Our target was a lipocalin-like domain-containing protein from Flavobacteriaceae.

Target sequence: MKYVLSCLVLLVLVTSCSKIEQNNDPIVGIWKHTVKTATNLNKMVVDNEEWIFNDVFLGRFHGYKSGKVVYQTDFKWSVNGNIYIVSYPGTDFPDDFVKIKETDEGTVLMRIEGKVFAEKQ

Starting minibinder: SERERRLRREIRRLYREMKRIFRRLGLRASEEMRSLFRMAWMYYNAFLKGEGDVEDVAELLRDLYRQIRALQ

Predicted starting complex, target first:
Amino acid sequence: MKYVLSCLVLLVLVTSCSKIEQNNDPIVGIWKHTVKTATNLNKMVVDNEEWIFNDVFLGRFHGYKSGKVVYQTDFKWSVNGNIYIVSYPGTDFPDDFVKIKETDEGTVLMRIEGKVFAEKQ
Amino acid sequence: SERERRLRREIRRLYREMKRIFRRLGLRASEEMRSLFRMAWMYYNAFLKGEGDVEDVAELLRDLYRQIRALQ
Repeated sequence: MKYVLSCLVLLVLVTSCSKIEQNNDPIVGIWKHTVKTATNLNKMVVDNEEWIFNDVFLGRFHGYKSGKVVYQTDFKWSVNGNIYIVSYPGTDFPDDFVKIKETDEGTVLMRIEGKVFAEKQ
Repeated sequence: SERERRLRREIRRLYREMKRIFRRLGLRASEEMRSLFRMAWMYYNAFLKGEGDVEDVAELLRDLYRQIRALQ
């Protein structure tokens, strides 16, 4: 009797832990932005930026030069209505505020001010 | 060397000035200005980790600062 009750409690605890809600947010994935530069010091200039949004409200930012990662940092993301907030803890860079927009050429993140932030890969 | 120390001080000054401009504008900063400041931010942080030639970083930040000032 005593061990049967203990087993039932353990089973309930196990089943409760296995019900993790999946995050199906459309922002999850890889988004890229091609950087144009006006400097003649191209040797050091980042030419492509990448945001990798994961399904646990975190992400990774990469700055690329000629296919190599030359800068990287973590970010956090959240959503309020249709606006996504991307923050970069431990850096001086302020939050980015973006929304998803479907276009004829694909899905993009738009800044709330109206410019393309990045393109879905 | 004294030259290297001067360059490092200039790099920090340039970055602080660009950060001040960007923070002052906030949401009014253009997309181009945000892109320029993100580049400055990335290269300054790499420089703090000891990456990049001091003269090259100084030249890059001077150029970014000039462009940011022009968009202000």

Every structure and outcome here was computationally predicted, and none was measured.

## Round 1: R23→A

Against the starting design, our first incumbent, R23→A was predicted to tie on binding. R23, on the binder's first helix, had only grazed the target's D92, and alanine made no lasting contact. The arginine apparently contributed little, and the incumbent stayed.

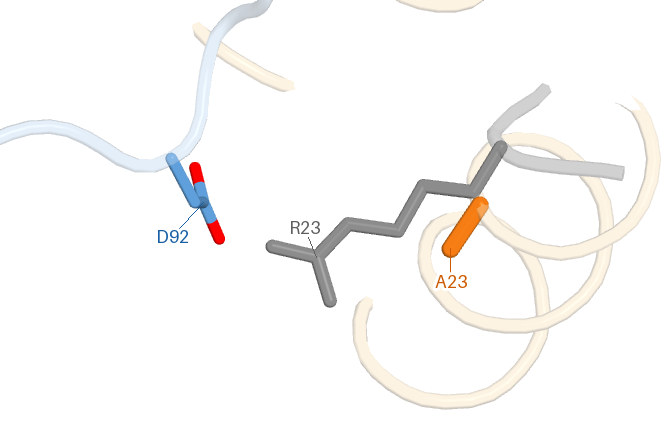
R23→A beside target D92, with the old side chain gray, the new one orange and target residues blue. Only one of the repeated predictions is pictured each time, with dashes for its possible hydrogen bonds; the description keeps to bonds found in a majority of the models.

## Round 2: W41→R and Y43→F

The W41→R, Y43→F variant was expected to bind far less avidly than the incumbent. On helix 2, W41 had rested against the target's T73, Y88, T91 and F93, while Y43 had packed against target M44, V45 and V46 and hydrogen-bonded to their backbone. The variant could not be placed reliably, so either the charge on an aromatic patch or the missing hydroxyl might have been responsible.

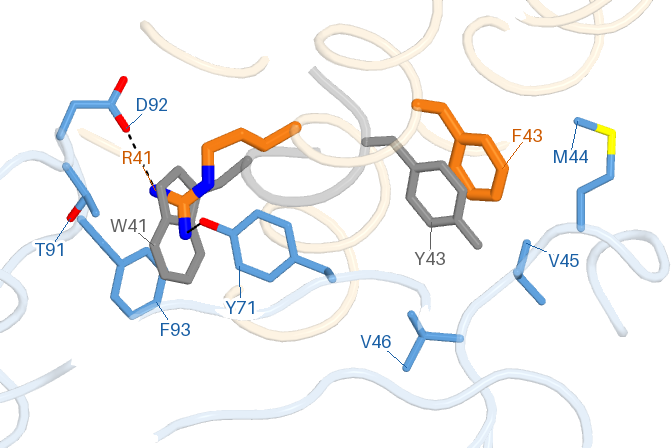
W41→R and Y43→F with target M44, V45, V46, T91 and F93.

## Round 3: F37→M

Carrying F37→M, the binder was predicted to bind like the incumbent, which remained. The ring on helix 2 had leaned on the target's F93, whereas methionine only brushed it. Close aromatic packing here therefore seemed dispensable.

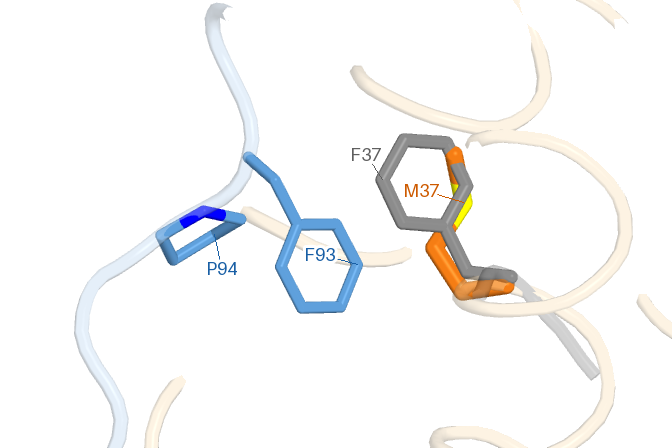
F37→M beside target F93 and P94.

## Round 4: F37→V and N45→F

Against the incumbent, F37→V with N45→F lost on predicted binding. These helix 2 positions had touched the target's F93 and Y71, respectively, and no dependable structure showed their replacements' contacts. Valine is short and suits helices poorly, while phenylalanine needs more room than asparagine, so either could have hurt.

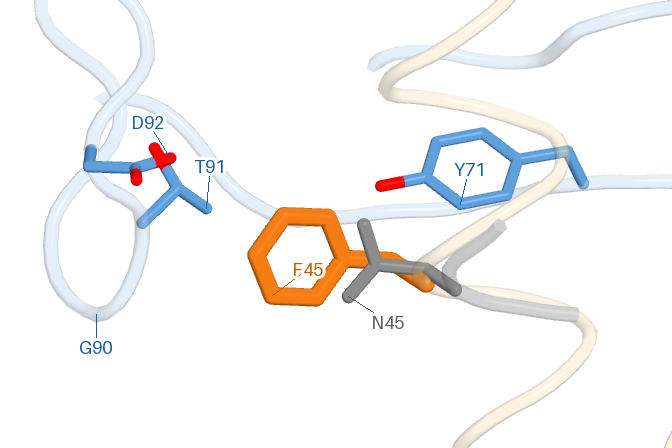
N45→F near target Y71, G90, T91 and D92.

## Round 5: R23→N and E31→W

The R23→N, E31→W variant was expected to bind less avidly than the incumbent, and its placement was uncertain. E31, on helix 2, had formed a salt bridge with the target's R111, which tryptophan cannot do. Since binder position 23 had tolerated alanine, E31→W was the likelier cause, though it was never tested alone.

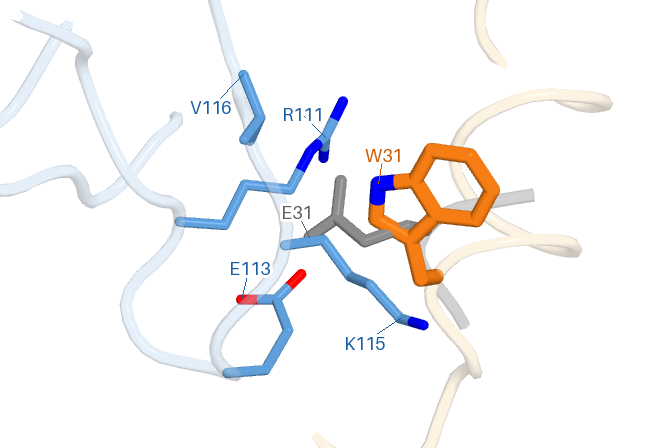
E31→W among target R111, E113, K115 and V116.

## Round 6: N45→H and L60→K

With N45→H and L60→K, the binder was predicted to bind worse than the incumbent. N45 had met the target's Y71, and L60, on helix 3, its L41. A charge beside that leucine, or a larger ring beside the tyrosine, might have fitted poorly, but no trustworthy complex emerged to settle it.

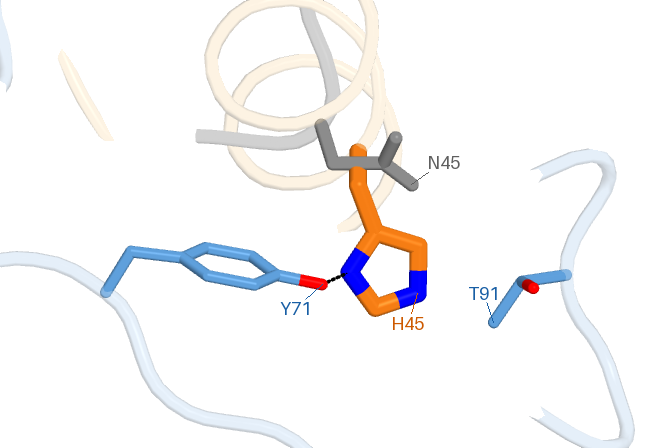
N45→H near target Y71 and T91.

## Round 7: Y15→T and F37→K

Y15→T with F37→K lost to the incumbent on computed binding. Y15, on helix 1, had hydrogen-bonded to the target's D92, probably beyond threonine's reach. Lysine brought a charge to the position beside target F93, where nonpolar methionine had been tolerated. Both explanations remained guesses, because the new contacts were unresolved.

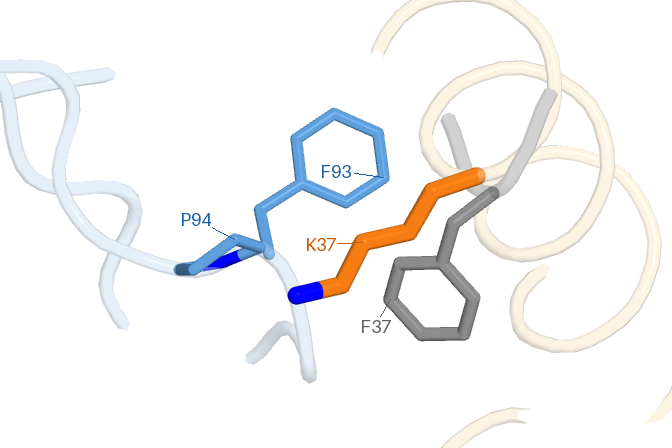
F37→K beside target F93 and P94.

## Round 8: W41→R and E51→I

The W41→R, E51→I variant was expected to bind far less avidly than the incumbent, and it had no clear position on the target. The binder's loop residue E51 had only skimmed target V70, whereas W41 had spread across threonines and aromatic rings. A second large loss involving W41→R suggested that the broad indole mattered, although neither round isolated it.

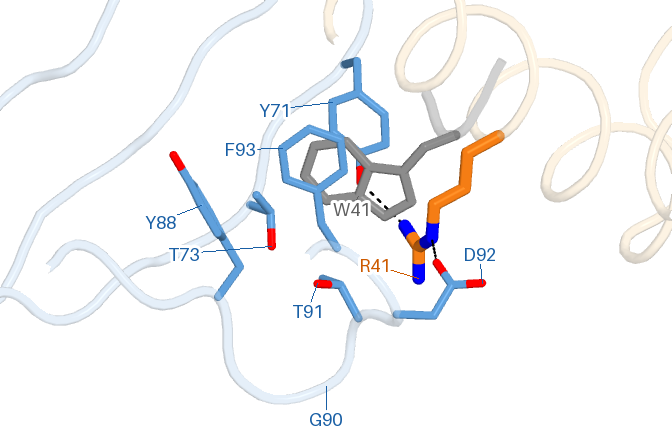
W41→R with target T73, Y88, T91 and F93.

## Round 9: R38→F

Carrying only R38→F, the binder was predicted to bind far worse than the incumbent. From the middle of helix 2, R38 had formed a salt bridge with the target's E49 and lain against its W51 and F93. The variant found no convincing fit. Arginine can pair with an acid while packing on rings, and phenylalanine presumably failed because it offered only the packing.

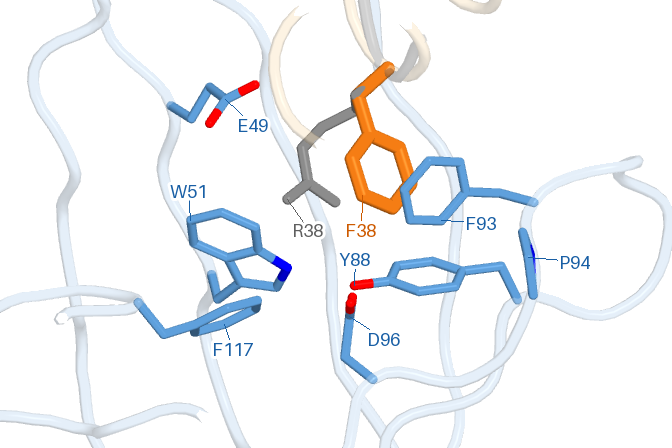
R38→F, laid onto the earlier design's pose, with target E49, W51 and F93.

## Round 10: R34→W and R38→Y

Against the incumbent, R34→W with R38→Y lost heavily on modelled binding. R34, a helical turn from R38, had paired with the target's D96 and hydrogen-bonded to the backbone of its D95. The new arrangement was uncertain, but neither aromatic could form a salt bridge, and losing R38 might alone have sufficed.

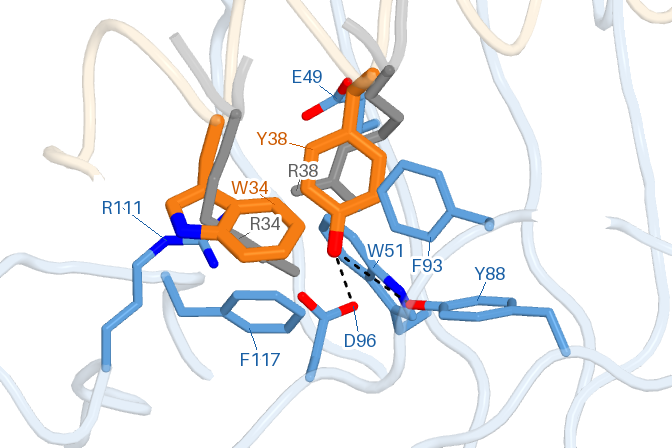
R34→W and R38→Y with target E49, W51, F93, D96 and R111.

## Round 11: R38→W and M42→W

The R38→W, M42→W variant was expected to bind less avidly than the incumbent. It gave up the charge facing target E49 and enlarged M42, which had reached from helix 2 to target V46, F61 and Y71. The loss was milder than with R38→F, and without a reliable structure the contacts could not explain why.

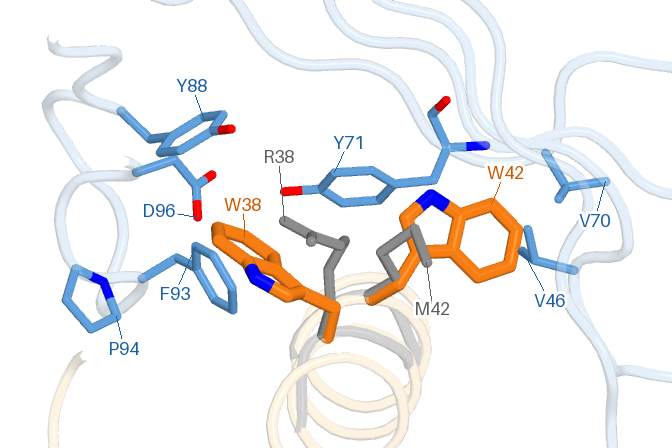
R38→W and M42→W, laid onto the earlier design's pose, with target V46, Y71 and F93.

## Round 12: Y15→N and L60→F

Bearing Y15→N and L60→F, the binder was predicted to bind worse than the incumbent. Asparagine might have fallen short of the target's D92, and the rigid phenylalanine might have crowded its L41. The modelled complex was too doubtful to separate these possibilities.

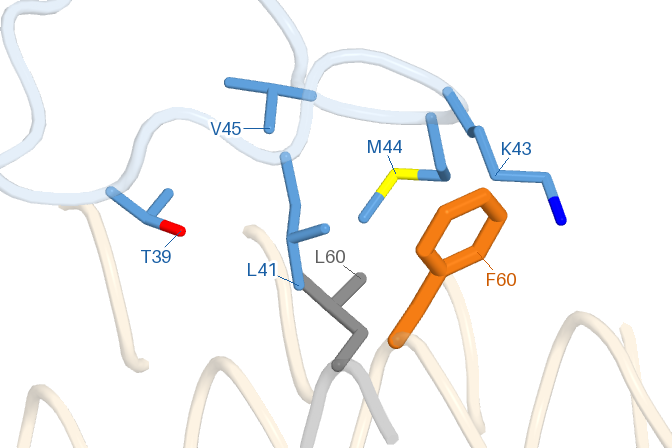
L60→F near target T39, L41 and M44.

## Round 13: R34→E

R34→E tied with the incumbent on predicted binding and was not kept. Arginine had paired with target D96 while sitting near the like-charged target R111. Glutamate reversed this, pairing with R111 and sitting near D96. Meanwhile, the binder's E31 lost its own bridge to R111, and its L27 reached target I112. The gains and losses apparently balanced.

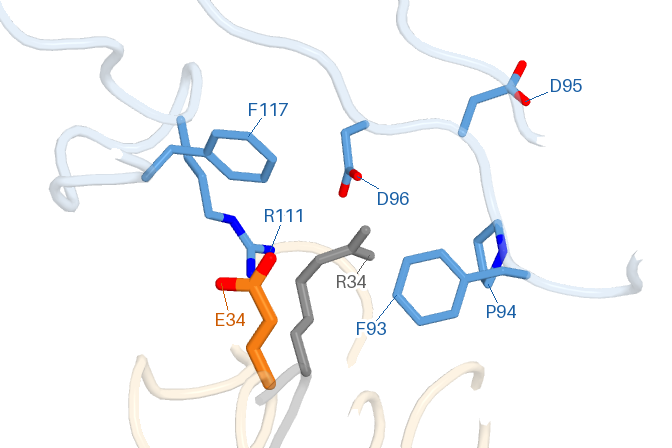
R34→E with target F93, D95, D96 and R111.

## Round 14: R38→D and L60→I

The R38→D, L60→I variant was expected to bind far less avidly than the incumbent, and no credible complex formed. Isoleucine preserved the nonpolar character facing target L41, but aspartate put a short acid where arginine had paired with target E49. Given round 9, that was the more plausible cause.

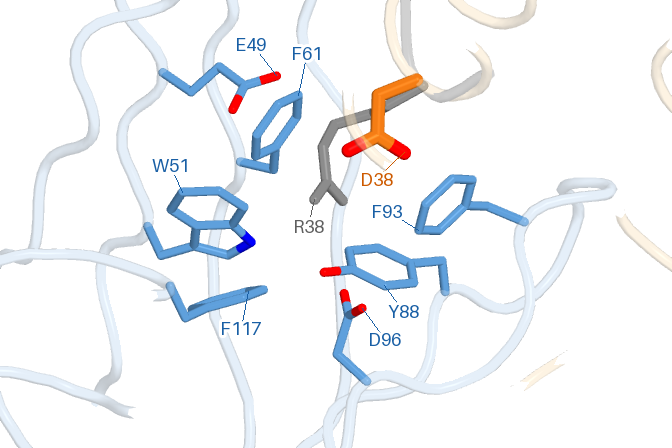
R38→D, laid onto the earlier design's pose, with target E49, W51, F61 and F93.

## Round 15: M42→F

Carrying M42→F, the binder was predicted to bind far better than the incumbent, and took its place. Methionine had touched the target's V46, F61 and Y71. Phenylalanine left V46, kept F61 and Y71, and added the target's Q72, T73 and F93. A flat, rigid ring probably filled this aromatic patch better than a flexible chain.

The binder also shifted on the target. Its S35 now touched target V35 and hydrogen-bonded to target E49, while its R34 switched salt bridges from target D96 to E113.

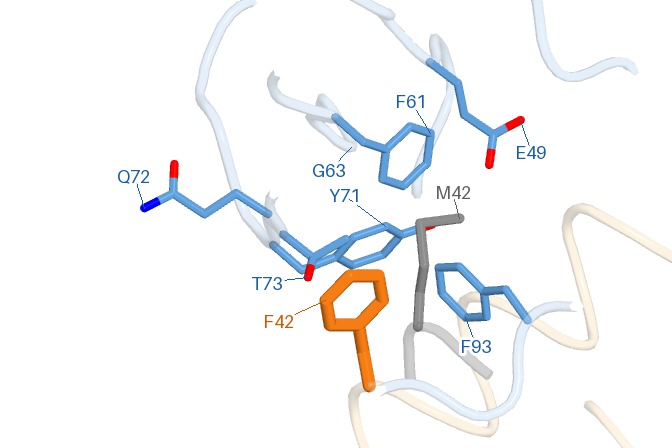
M42→F among target F61, Y71, Q72, T73 and F93.

## Round 16: L36→N and R38→L

Against the incumbent, now containing F42, L36→N with R38→L lost by a wide margin on computed binding. L36, on helix 2, had rested on target T37, and R38 had still paired with target E49 while touching target F61 and F93. The new contacts could not be established. Polar asparagine may have contributed, but the result matched the losses seen whenever R38 was replaced.

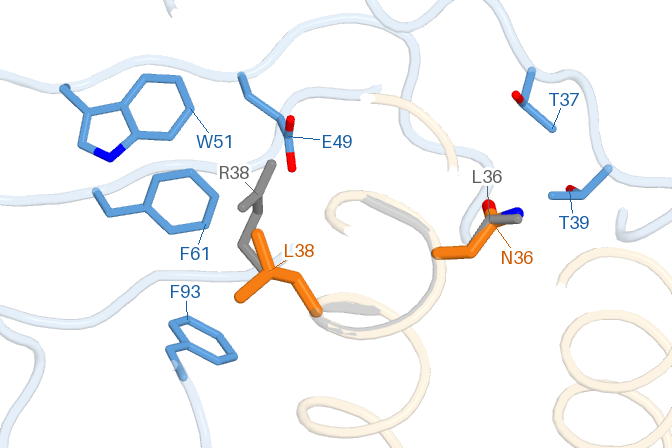
L36→N and R38→L, laid onto the earlier design's pose, with target T37, E49, F61 and F93.

## Round 17: E31→Q and N45→Q

The E31→Q, N45→Q variant was predicted to bind more avidly than the incumbent, and both changes were carried forward. Where E31 had formed a salt bridge with target R111, Q31 made a hydrogen bond. It also nestled against target H33 and F117 and hydrogen-bonded to the latter's backbone. Nearby, the binder's R34 returned to target D96, and its L27 met target F97.

An amide can both donate and accept hydrogen bonds, which may have suited this site. Binder position 45 had no stable contact before or after, so the structure pointed toward Q31, though the changes were not separated.

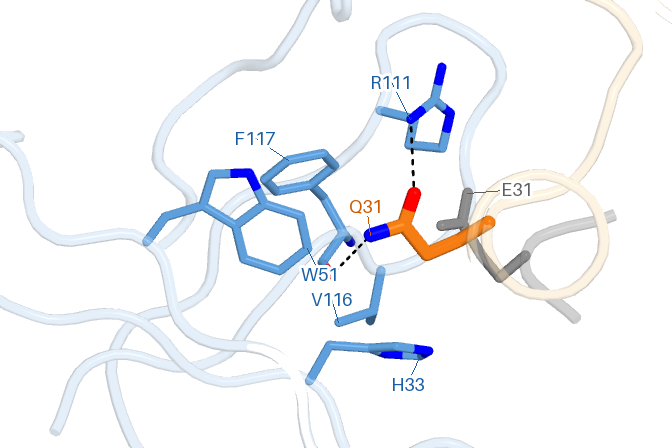
E31→Q with target H33, R111 and F117.

## Round 18: Y15→L and Y43→G

With Y15→L and Y43→G, the binder was predicted to bind better than the incumbent, and replaced it. L15 lost the tyrosine's hydrogen bond to target D92. Y43 had packed against target M44 and Y71 and hydrogen-bonded to M44's backbone, whereas glycine scarcely reached M44.

Those lost contacts did not explain the gain. Elsewhere, however, the binder's F22, L27 and F37 picked up packing against target P94, I112 and F93, respectively. Removing bulk may have let the binder settle more favorably, but neither change could be credited alone.

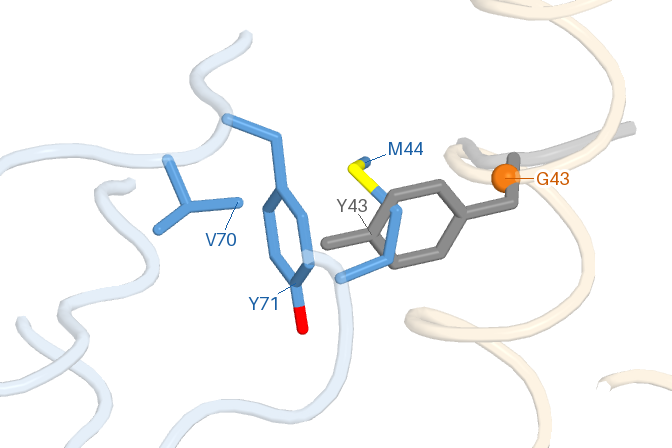
Y43→G near target M44, V70 and Y71.

## What the predictions favored

The best design came from round 18 and carried Y15→L, E31→Q, M42→F, Y43→G and N45→Q. It was predicted to bind far better than the start.

Final sequence: SERERRLRREIRRLLREMKRIFRRLGLRASQEMRSLFRMAWFGYQAFLKGEGDVEDVAELLRDLYRQIRALQ

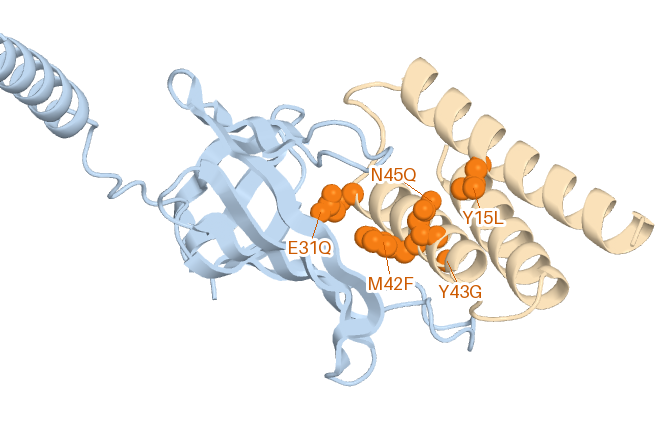
The final complex, with the target pale blue, the binder pale orange and side chains that differ from the start as orange spheres.

The predictions favored an interface carried by the binder's second helix. At position 38 they favored arginine, pairing with target E49 amid aromatic rings. At 42 they favored phenylalanine against target F61, Y71 and F93, the only gain traced to a single change. Paired changes gave less direct support to tryptophan at 41, over target T91 and F93, and to a neutral amide at 31, beside target H33, R111 and F117.

Other binder positions looked more forgiving: 23 accepted alanine, 34 either charge and 37 methionine, while the tyrosines at 15 and 43 were dispensable in the last design. Leucine at 60 seemed worth keeping, though it was only ever replaced alongside another change. Above all, the predictions argued against arginine at 41, and against trading R38 for an aromatic, aliphatic or acidic side chain.